The target is a helix-turn-helix domain-containing protein from Enterobacterales, or possibly one domain of it. The binding site lies toward its C-terminal end and takes in loops, a short strand and a few helical residues.

Target sequence: MTTSYKNITEKAVRSIGSVSAVARKFNFKSSQSVANWIIRNRVPSERVIKLCEFGGWNVTPHELRPDLHPTPTSGIPVQDIPRAQRESE

The binder is a nanobody with this starting sequence: QLQLVESGGGLVQPGGSLRLSCEASGSISGIREIAWYRQAPGKQRELVAWITSDGTIDYADSVKGRFTISRDNAKNTVYLQMNSLRPEDTAIYYCAALRILRRRAIRHWGKGTPVTVSS

Predicted starting complex, target first:
Amino acid sequence: MTTSYKNITEKAVRSIGSVSAVARKFNFKSSQSVANWIIRNRVPSERVIKLCEFGGWNVTPHELRPDLHPTPTSGIPVQDIPRAQRESE
Amino acid sequence: QLQLVESGGGLVQPGGSLRLSCEASGSISGIREIAWYRQAPGKQRELVAWITSDGTIDYADSVKGRFTISRDNAKNTVYLQMNSLRPEDTAIYYCAALRILRRRAIRHWGKGTPVTVSS
């Protein structure tokens, strides 16, 4: 199955669910803000990390707003596993 | 059980070249990025170069034009070709892999390979 999105913002939203479902996760009273993010392909800076977190990082902050998140791990709570301490999985 | 093994480090004169290798084995599913970091004595570890699973590549400004990252998917190996080496490139070089699985982001580290650039 081939999935085609209008833009990266739609992919980030659809990683979570419908426009309405995403609006509910943000406790918005309507879905209009989320719909507008997709239309304009622009998520407000203060919403970027949370939107990506809700989507399980399927779209990262770097992919969504590279102007705000210039490295691949920017905005992601990364757990580090050093090689010397890798005895458990 | 993702494991990363770096190799290819050593002693080289200024202006010389080295090629580092990072071989990934074990649980490789969910890898989104493989990156090279380096850490010089007394300094913080810094990102040097990275390649994403879709093939996007970028570099720190300090190494652009001198270092090249590449990938051989058949061998699960990422390379860092380091040319025109300078004494300030002296560091332990680490391979790291970013995995995103089950809504968590986990960065796995190799144990590093030392590089010394000295006359």

Residues are numbered sequentially along each chain, without an antibody numbering scheme. All structures and binding effects here are predictions, and nothing has been measured.

At the outset, the binder's third hypervariable loop, CDR3, pairs backbone to backbone with target Gln79 and Ile81. CDR1 reaches target Trp57, Asn58 and Glu63, and joins CDR2 against target Pro72. Each variant is built from and compared with the working design, meaning the best so far.

Problem 1. Binder Leu98 rests on target Thr73 and Val78, binder Arg103 hydrogen-bonds to the backbone of target Glu53 and Phe54 while touching Gly56, and binder His108 grazes target Ile81. What happens with isoleucine in place of Leu98, tyrosine in place of Arg103 and leucine in place of His108?

Solution. Computed binding goes down. Ile98 loses target Val78, and Tyr103 only brushes target Trp57 and Pro77. Leu108 settles against target Ile81, and neighbouring loop residues gain contacts, apparently too little to compensate.

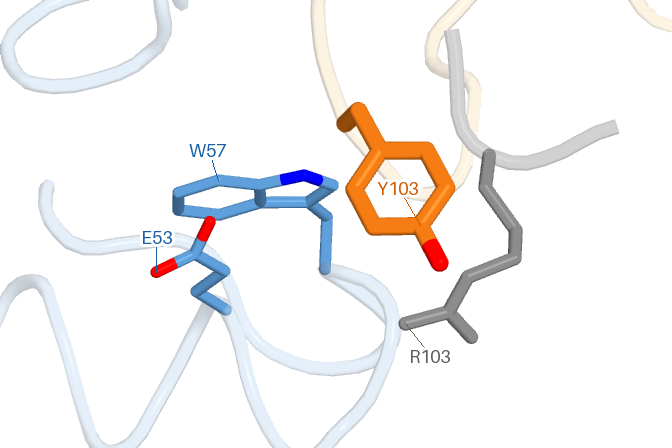
Tyrosine (orange) in place of Arg103 (gray) near target Glu53 and Trp57 (blue), with the old binder laid onto the new pose. Throughout, dashed lines are the polar contacts of just the one model drawn; the description keeps to bonds found in a majority of the models.

Problem 2. Binder Arg32 forms a salt bridge with target Glu63 and hydrogen-bonds to the backbone of target Trp57 and Asn58. With the other contacts as before, what follows from glycine in place of Arg32, phenylalanine in place of Leu98 and tyrosine in place of Arg103?

Solution. The predicted loss is large, and the binder cannot be placed reliably. Glycine has no side chain to supply Arg32's polar bonds, a plausible cause, though this variant does not isolate it.

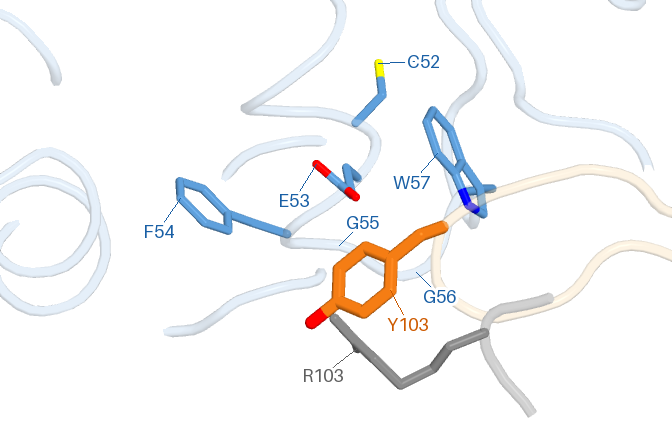
Tyrosine in place of Arg103, laid onto the earlier pose beside target Cys52 through Trp57.

Problem 3. Binder Ala105 pairs with the backbone of target Gln79, and Arg103 still reaches target Glu53 and Phe54. How does the design fare with glutamate in place of Arg103 and asparagine in place of Ala105?

Solution. Computed binding goes down sharply, leaving no dependable model of the complex. One possibility is that asparagine, larger than alanine and poorly suited to strands, disturbs the backbone pairing.

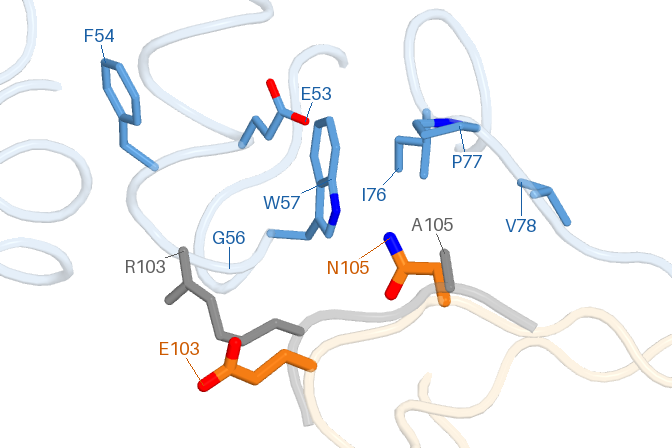
Glutamate in place of Arg103 and asparagine in place of Ala105, laid onto the earlier pose near target Glu53, Trp57 and Pro77.

Problem 4. Binder Glu33 lies against target Pro72, and binder Ile106 against target Ile81. What is the effect of phenylalanine in place of Glu33 and leucine in place of Ile106?

Solution. There is a predicted gain, and both mutations enter the working design. Phe33 covers target Pro72 and Thr73, while Leu106 spans target Gln79 and Ile81. Binder His108 also meets Ile81, although binder Trp109 gives up some contacts. An aromatic ring probably suits proline's nonpolar surface better than a carboxylate does, but either mutation could be responsible.

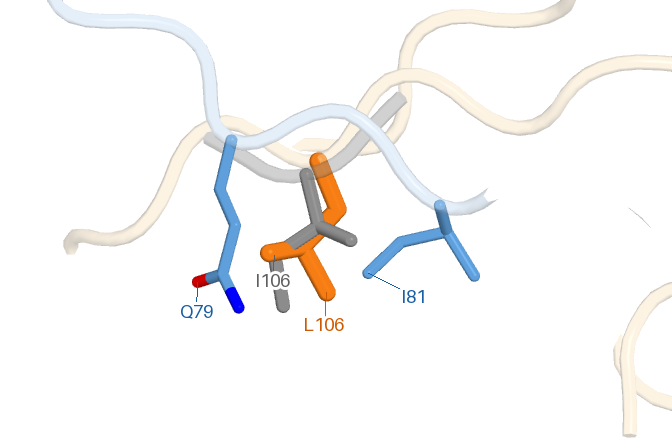
Leucine in place of Ile106, with target Gln79 and Ile81.

Problem 5. Binder Arg104 skims target Gln79. Binder Arg107 leans on target Val78, pairs with the backbone of Gln79 and Ile81, and forms a salt bridge with Asp80. What comes of glycine in place of Arg104 and leucine in place of Arg107?

Solution. A large predicted loss results, with no trustworthy pose. Leucine cannot pair with the negative charge of target Asp80, which may be the main cost.

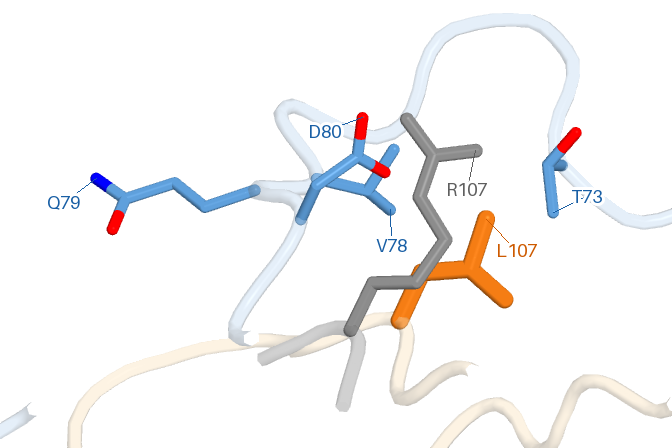
Leucine in place of Arg107, with target Thr73, Val78, Gln79 and Asp80.

Problem 6. Binder Arg103 bonds to the target backbone at Glu53 and Phe54, and binder Arg107 to target Asp80. What happens with phenylalanine in place of each?

Solution. Computed binding goes down. Phe103 keeps only target Gly56. Phe107 preserves the backbone pairing and touches target Thr73 and Val78, while binder Leu98 loses Val78. Aromatic packing seems a poor substitute for the salt bridge.

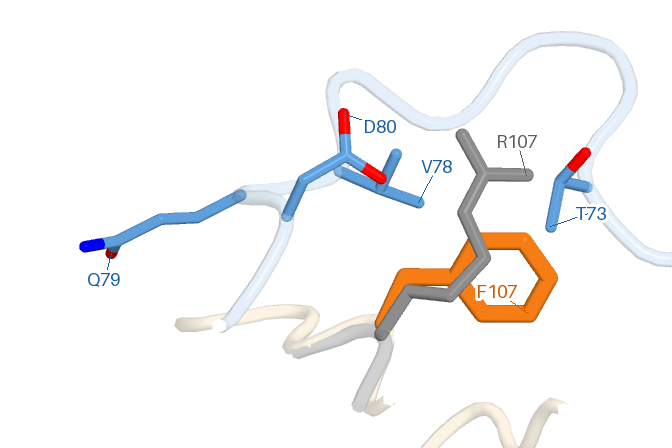
Phenylalanine in place of Arg107, with target Thr73, Val78, Gln79 and Asp80.

Problem 7. Binder Leu98 contacts target Val78, and Arg103 retains its bonds to the target backbone. How do isoleucine in place of Leu98 and glutamine in place of Arg103 perform?

Solution. Computed binding is essentially unchanged, and neither mutation is kept. Ile98 moves to target Thr73, and Gln103 forgoes arginine's hydrogen bonds. New contacts may balance this, as binder Arg102 bonds to target Trp57 and binder Arg104 lies on target Pro77 and Gln79.

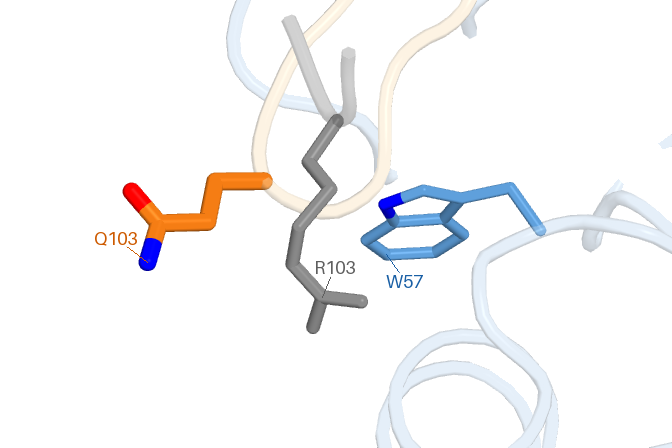
Glutamine in place of Arg103 near target Trp57, with the old binder laid onto the new pose.

Problem 8. Binder Trp50 sits against target Pro72, while Arg107 holds the target strand. What results from isoleucine in place of Trp50 and glutamate in place of Arg107?

Solution. The variant shows a predicted loss and docks differently. Ile50 finds no lasting contact, and Glu107 leaves the strand to touch target Pro72 and hydrogen-bond with Thr73. Repulsion from target Asp80 may drive the rearrangement.

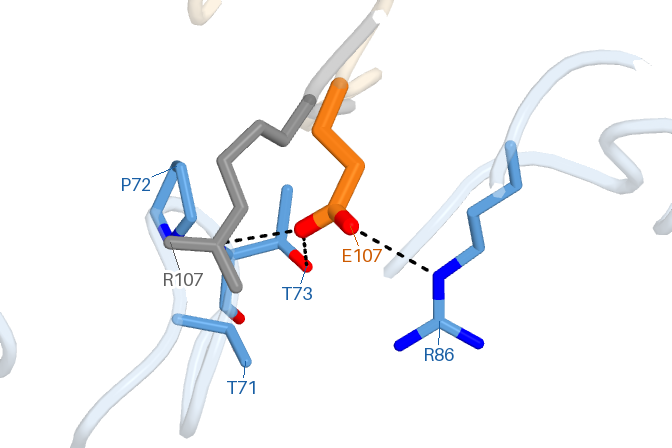
Glutamate in place of Arg107 near target Thr71, Pro72, Thr73 and Arg86, with the old binder laid onto the new pose.

Problem 9. Binder Phe33 and Trp50 share target Pro72, with Phe33 also reaching target Thr73. What about valine in place of Phe33 and isoleucine in place of Trp50?

Solution. Computed binding goes down. Both new residues touch Pro72, but Val33 falls short of Thr73. Small branched side chains probably cover this loop less fully than rings do.

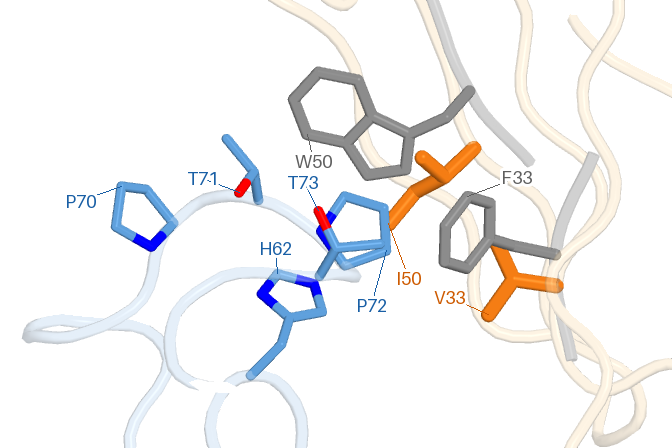
Valine in place of Phe33 and isoleucine in place of Trp50, with target His62 and Pro70 through Thr73.

Problem 10. Binder Phe33 faces target Pro72 and Thr73, and binder Arg107 pairs with target Asp80. What do tyrosine in place of Phe33 and aspartate in place of Arg107 bring?

Solution. They bring a large predicted loss, and the binder's position becomes uncertain. Tyrosine adds only a hydroxyl, so setting a negative charge beside Asp80 is the likelier cause.

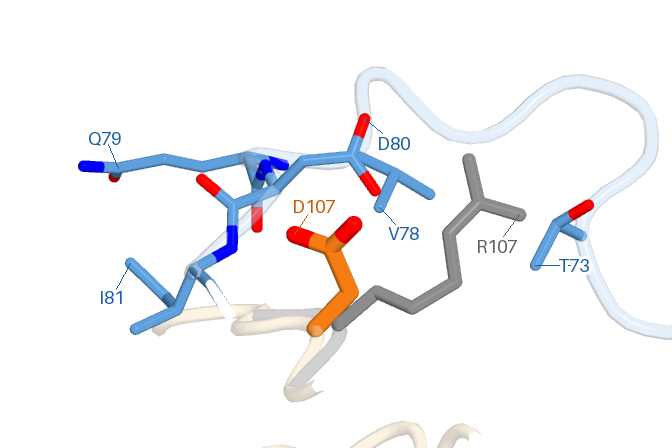
Aspartate in place of Arg107, laid onto the earlier pose near target Thr73 and Val78 through Ile81.

Problem 11. Binder Ile100 rests on target Trp57, and Phe33 on target Pro72 and Thr73. How does a variant with valine in place of Phe33 and threonine in place of Ile100 compare?

Solution. Its computed binding goes down. The pose shifts, neither new residue holds a consistent contact, and binder Arg103 slips off target Gly56. Shrinking two hydrophobic contacts, and making one more polar, likely loosens the fit.

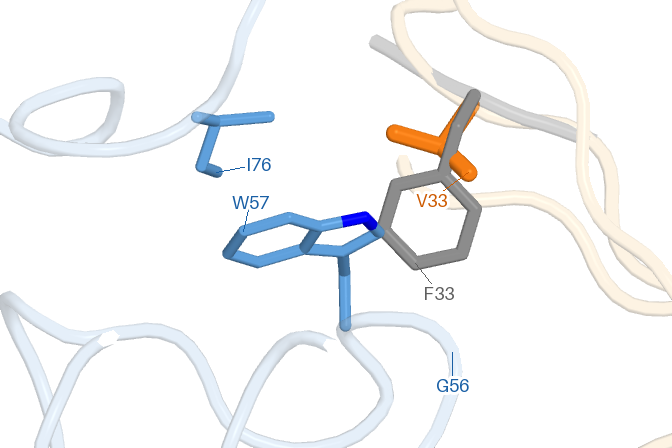
Valine in place of Phe33, with target Gly56, Trp57 and Ile76 and the old binder laid onto the new pose.

Problem 12. Binder Arg103 engages target Glu53, Phe54 and Gly56, whereas Arg104 just reaches target Gln79. What happens with glutamate in place of Arg103 and glycine in place of Arg104?

Solution. Computed binding goes up, and both mutations join the working design. The new residues only graze the target around Trp57 and Pro77, and binder Leu98 loses target Val78. However, binder Ala105 adds a backbone hydrogen bond with target Pro77. Glycine's flexibility may let the pairing extend, though neither mutation is tested alone. Their presence in Problems 3 and 5 now suggests that those losses came from positions 105 and 107.

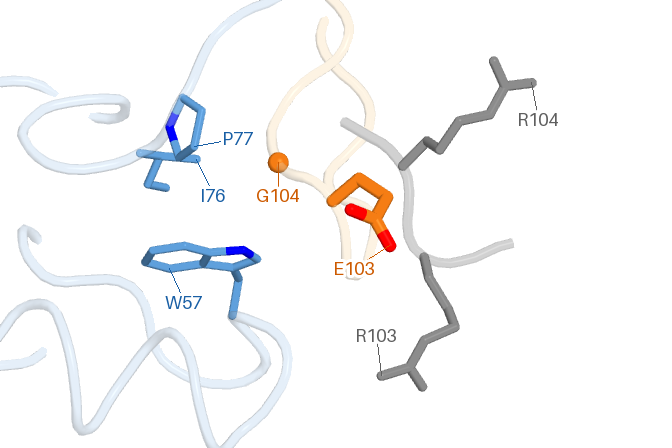
Glutamate in place of Arg103 and glycine in place of Arg104 near target Trp57, Ile76 and Pro77, with the old binder laid onto the new pose.

Problem 13. Binder Leu101 brushes target Gly56 and Trp57, Leu106 lies on target Gln79, and Arg107 bridges to target Asp80. What follows from valine in place of Leu101, isoleucine in place of Leu106 and leucine in place of Arg107?

Solution. Computed binding goes down steeply. Val101 stays peripheral, Ile106 switches to target Ile81, and binder Ala105 loses target Val78. Leu107 keeps arginine's packing and backbone bonds, making the missing salt bridge a leading suspect.

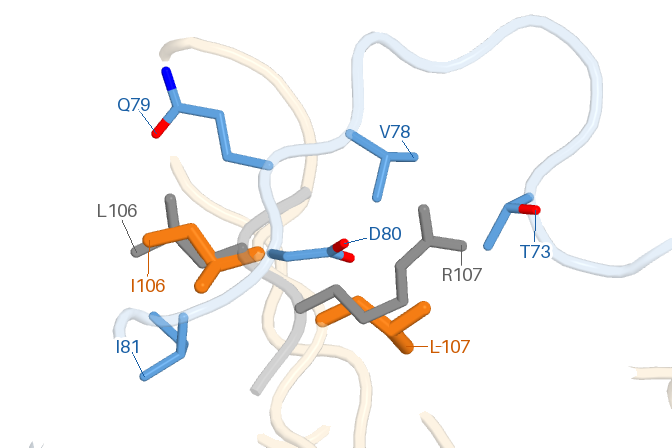
Isoleucine in place of Leu106 and leucine in place of Arg107, with target Thr73 and Val78 through Ile81.

Problem 14. Binder Phe33 contacts target Pro72, and Leu101 lightly touches target Gly56 and Trp57. What is expected of tyrosine in place of Phe33 and glutamine in place of Leu101?

Solution. Computed binding holds about level, so the working design stays. Both residues keep their predecessors' contacts. Either ring appears to serve at position 33, and position 101 seems to contribute little.

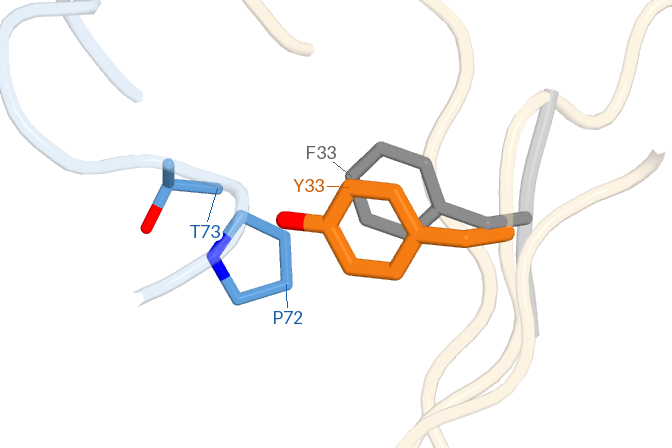
Tyrosine in place of Phe33, with target Pro72 and Thr73.

Problem 15. Binder Trp50 covers target Pro72. Binder Ala105 touches target Val78 and pairs with the backbone of Pro77 and Gln79. How do isoleucine in place of Trp50 and tryptophan in place of Ala105 fare?

Solution. The predicted loss is large, and no convincing complex emerges. Tryptophan may be too bulky where the backbones meet, compounding any cost of removing the ring at position 50.

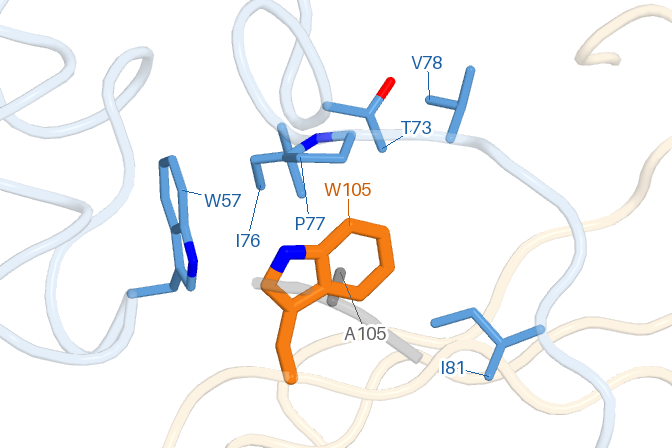
Tryptophan in place of Ala105, with target Trp57, Ile76, Pro77 and Val78.

Problem 16. Binder Arg102 hydrogen-bonds through its backbone to target Trp57, and Arg107 pairs with target Asp80. What happens with glutamate in place of Arg102 and lysine in place of Arg107?

Solution. Computed binding goes far down, without a reliable pose to explain why. Lysine keeps the positive charge, so arginine's reach and flat hydrogen-bonding tip may matter. The charge reversal at position 102 could equally contribute.

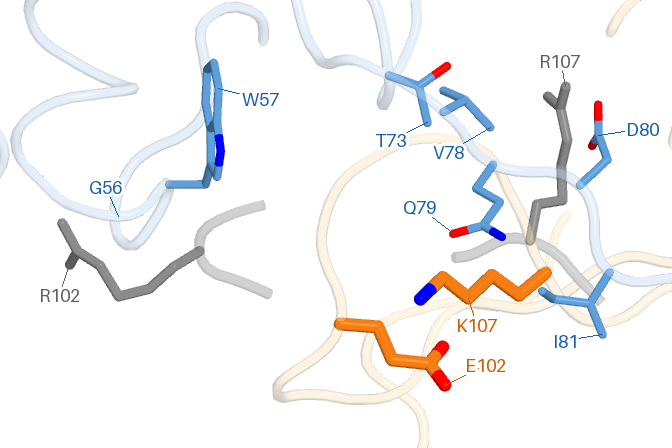
Glutamate in place of Arg102 and lysine in place of Arg107, laid onto the earlier pose near target Trp57, Val78 and Asp80.

Problem 17. Binder Ile100 meets target Trp57, while Ala105 and Arg107 line the target from Pro77 to Ile81. What comes of valine in place of Ile100, threonine in place of Ala105 and histidine in place of Arg107?

Solution. A large predicted loss follows, with the docking unresolved. Histidine is shorter than arginine and mostly neutral, threonine may crowd the strand, and valine offers Trp57 less surface. Any of these could play a part.

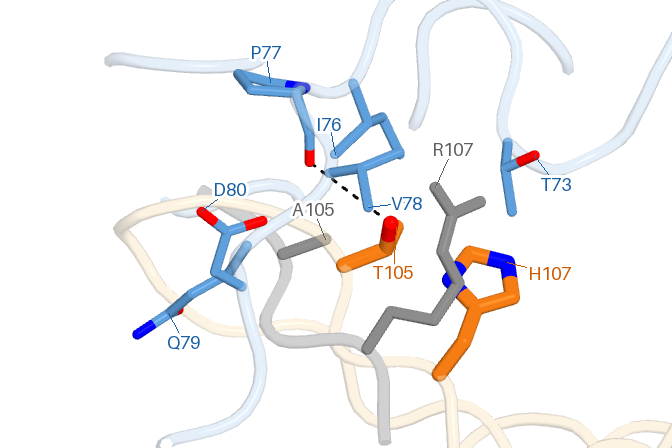
Threonine in place of Ala105 and histidine in place of Arg107, with target Thr73 and Ile76 through Asp80.

Problem 18. Binder Leu98 now only skims target Thr73, Arg102 bonds through its backbone to target Trp57, and Glu103 grazes target Trp57 and Pro77. What results from phenylalanine in place of Leu98, proline in place of Arg102 and isoleucine in place of Glu103?

Solution. Computed binding goes up, and all three mutations are kept. Phe98 sits against Thr73, Pro102 preserves the bond to Trp57, and Ile103 remains at the edge. The larger ring may fill a gap and proline may steady the loop, but their effects cannot be separated.

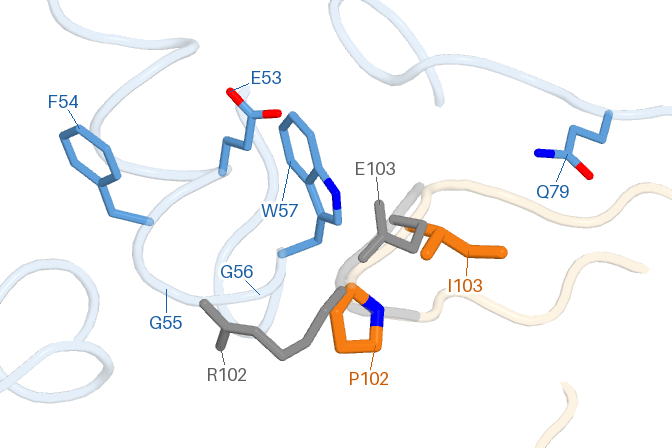
Proline in place of Arg102 and isoleucine in place of Glu103, with target Glu53 through Trp57 and Gln79.

This last variant is the best overall, with a confidently modelled interface and a large predicted gain over the start. It carries Phe33, Phe98, Pro102, Ile103, Gly104 and Leu106.

Final sequence: QLQLVESGGGLVQPGGSLRLSCEASGSISGIRFIAWYRQAPGKQRELVAWITSDGTIDYADSVKGRFTISRDNAKNTVYLQMNSLRPEDTAIYYCAAFRILPIGALRHWGKGTPVTVSS

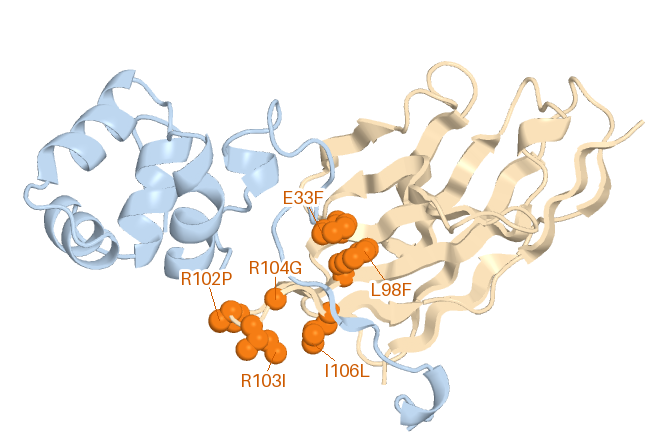
The final complex, with the target pale blue, the binder pale orange and side chains that differ from the start as orange spheres.

The predictions favor a binder whose CDR3 pairs with the target backbone from Pro77 to Ile81. That means a small alanine at binder position 105, leucine at 106 against target Gln79 and Ile81, and arginine at 107 for target Asp80. The preceding loop is more adaptable, doing best with proline, isoleucine and glycine at 102 to 104.

Around this core they favor aromatic rings at binder positions 33, 50 and 98 over target Pro72 and Thr73, isoleucine at 100 against target Trp57, and arginine at 32 facing target Glu63. Because the mutations always come in groups, each preference is an inference. The changes to avoid are those that repeatedly accompany predicted losses: replacing binder Arg107, enlarging Ala105, trimming Ile100, or trading the rings at 33 and 50 for smaller branched side chains.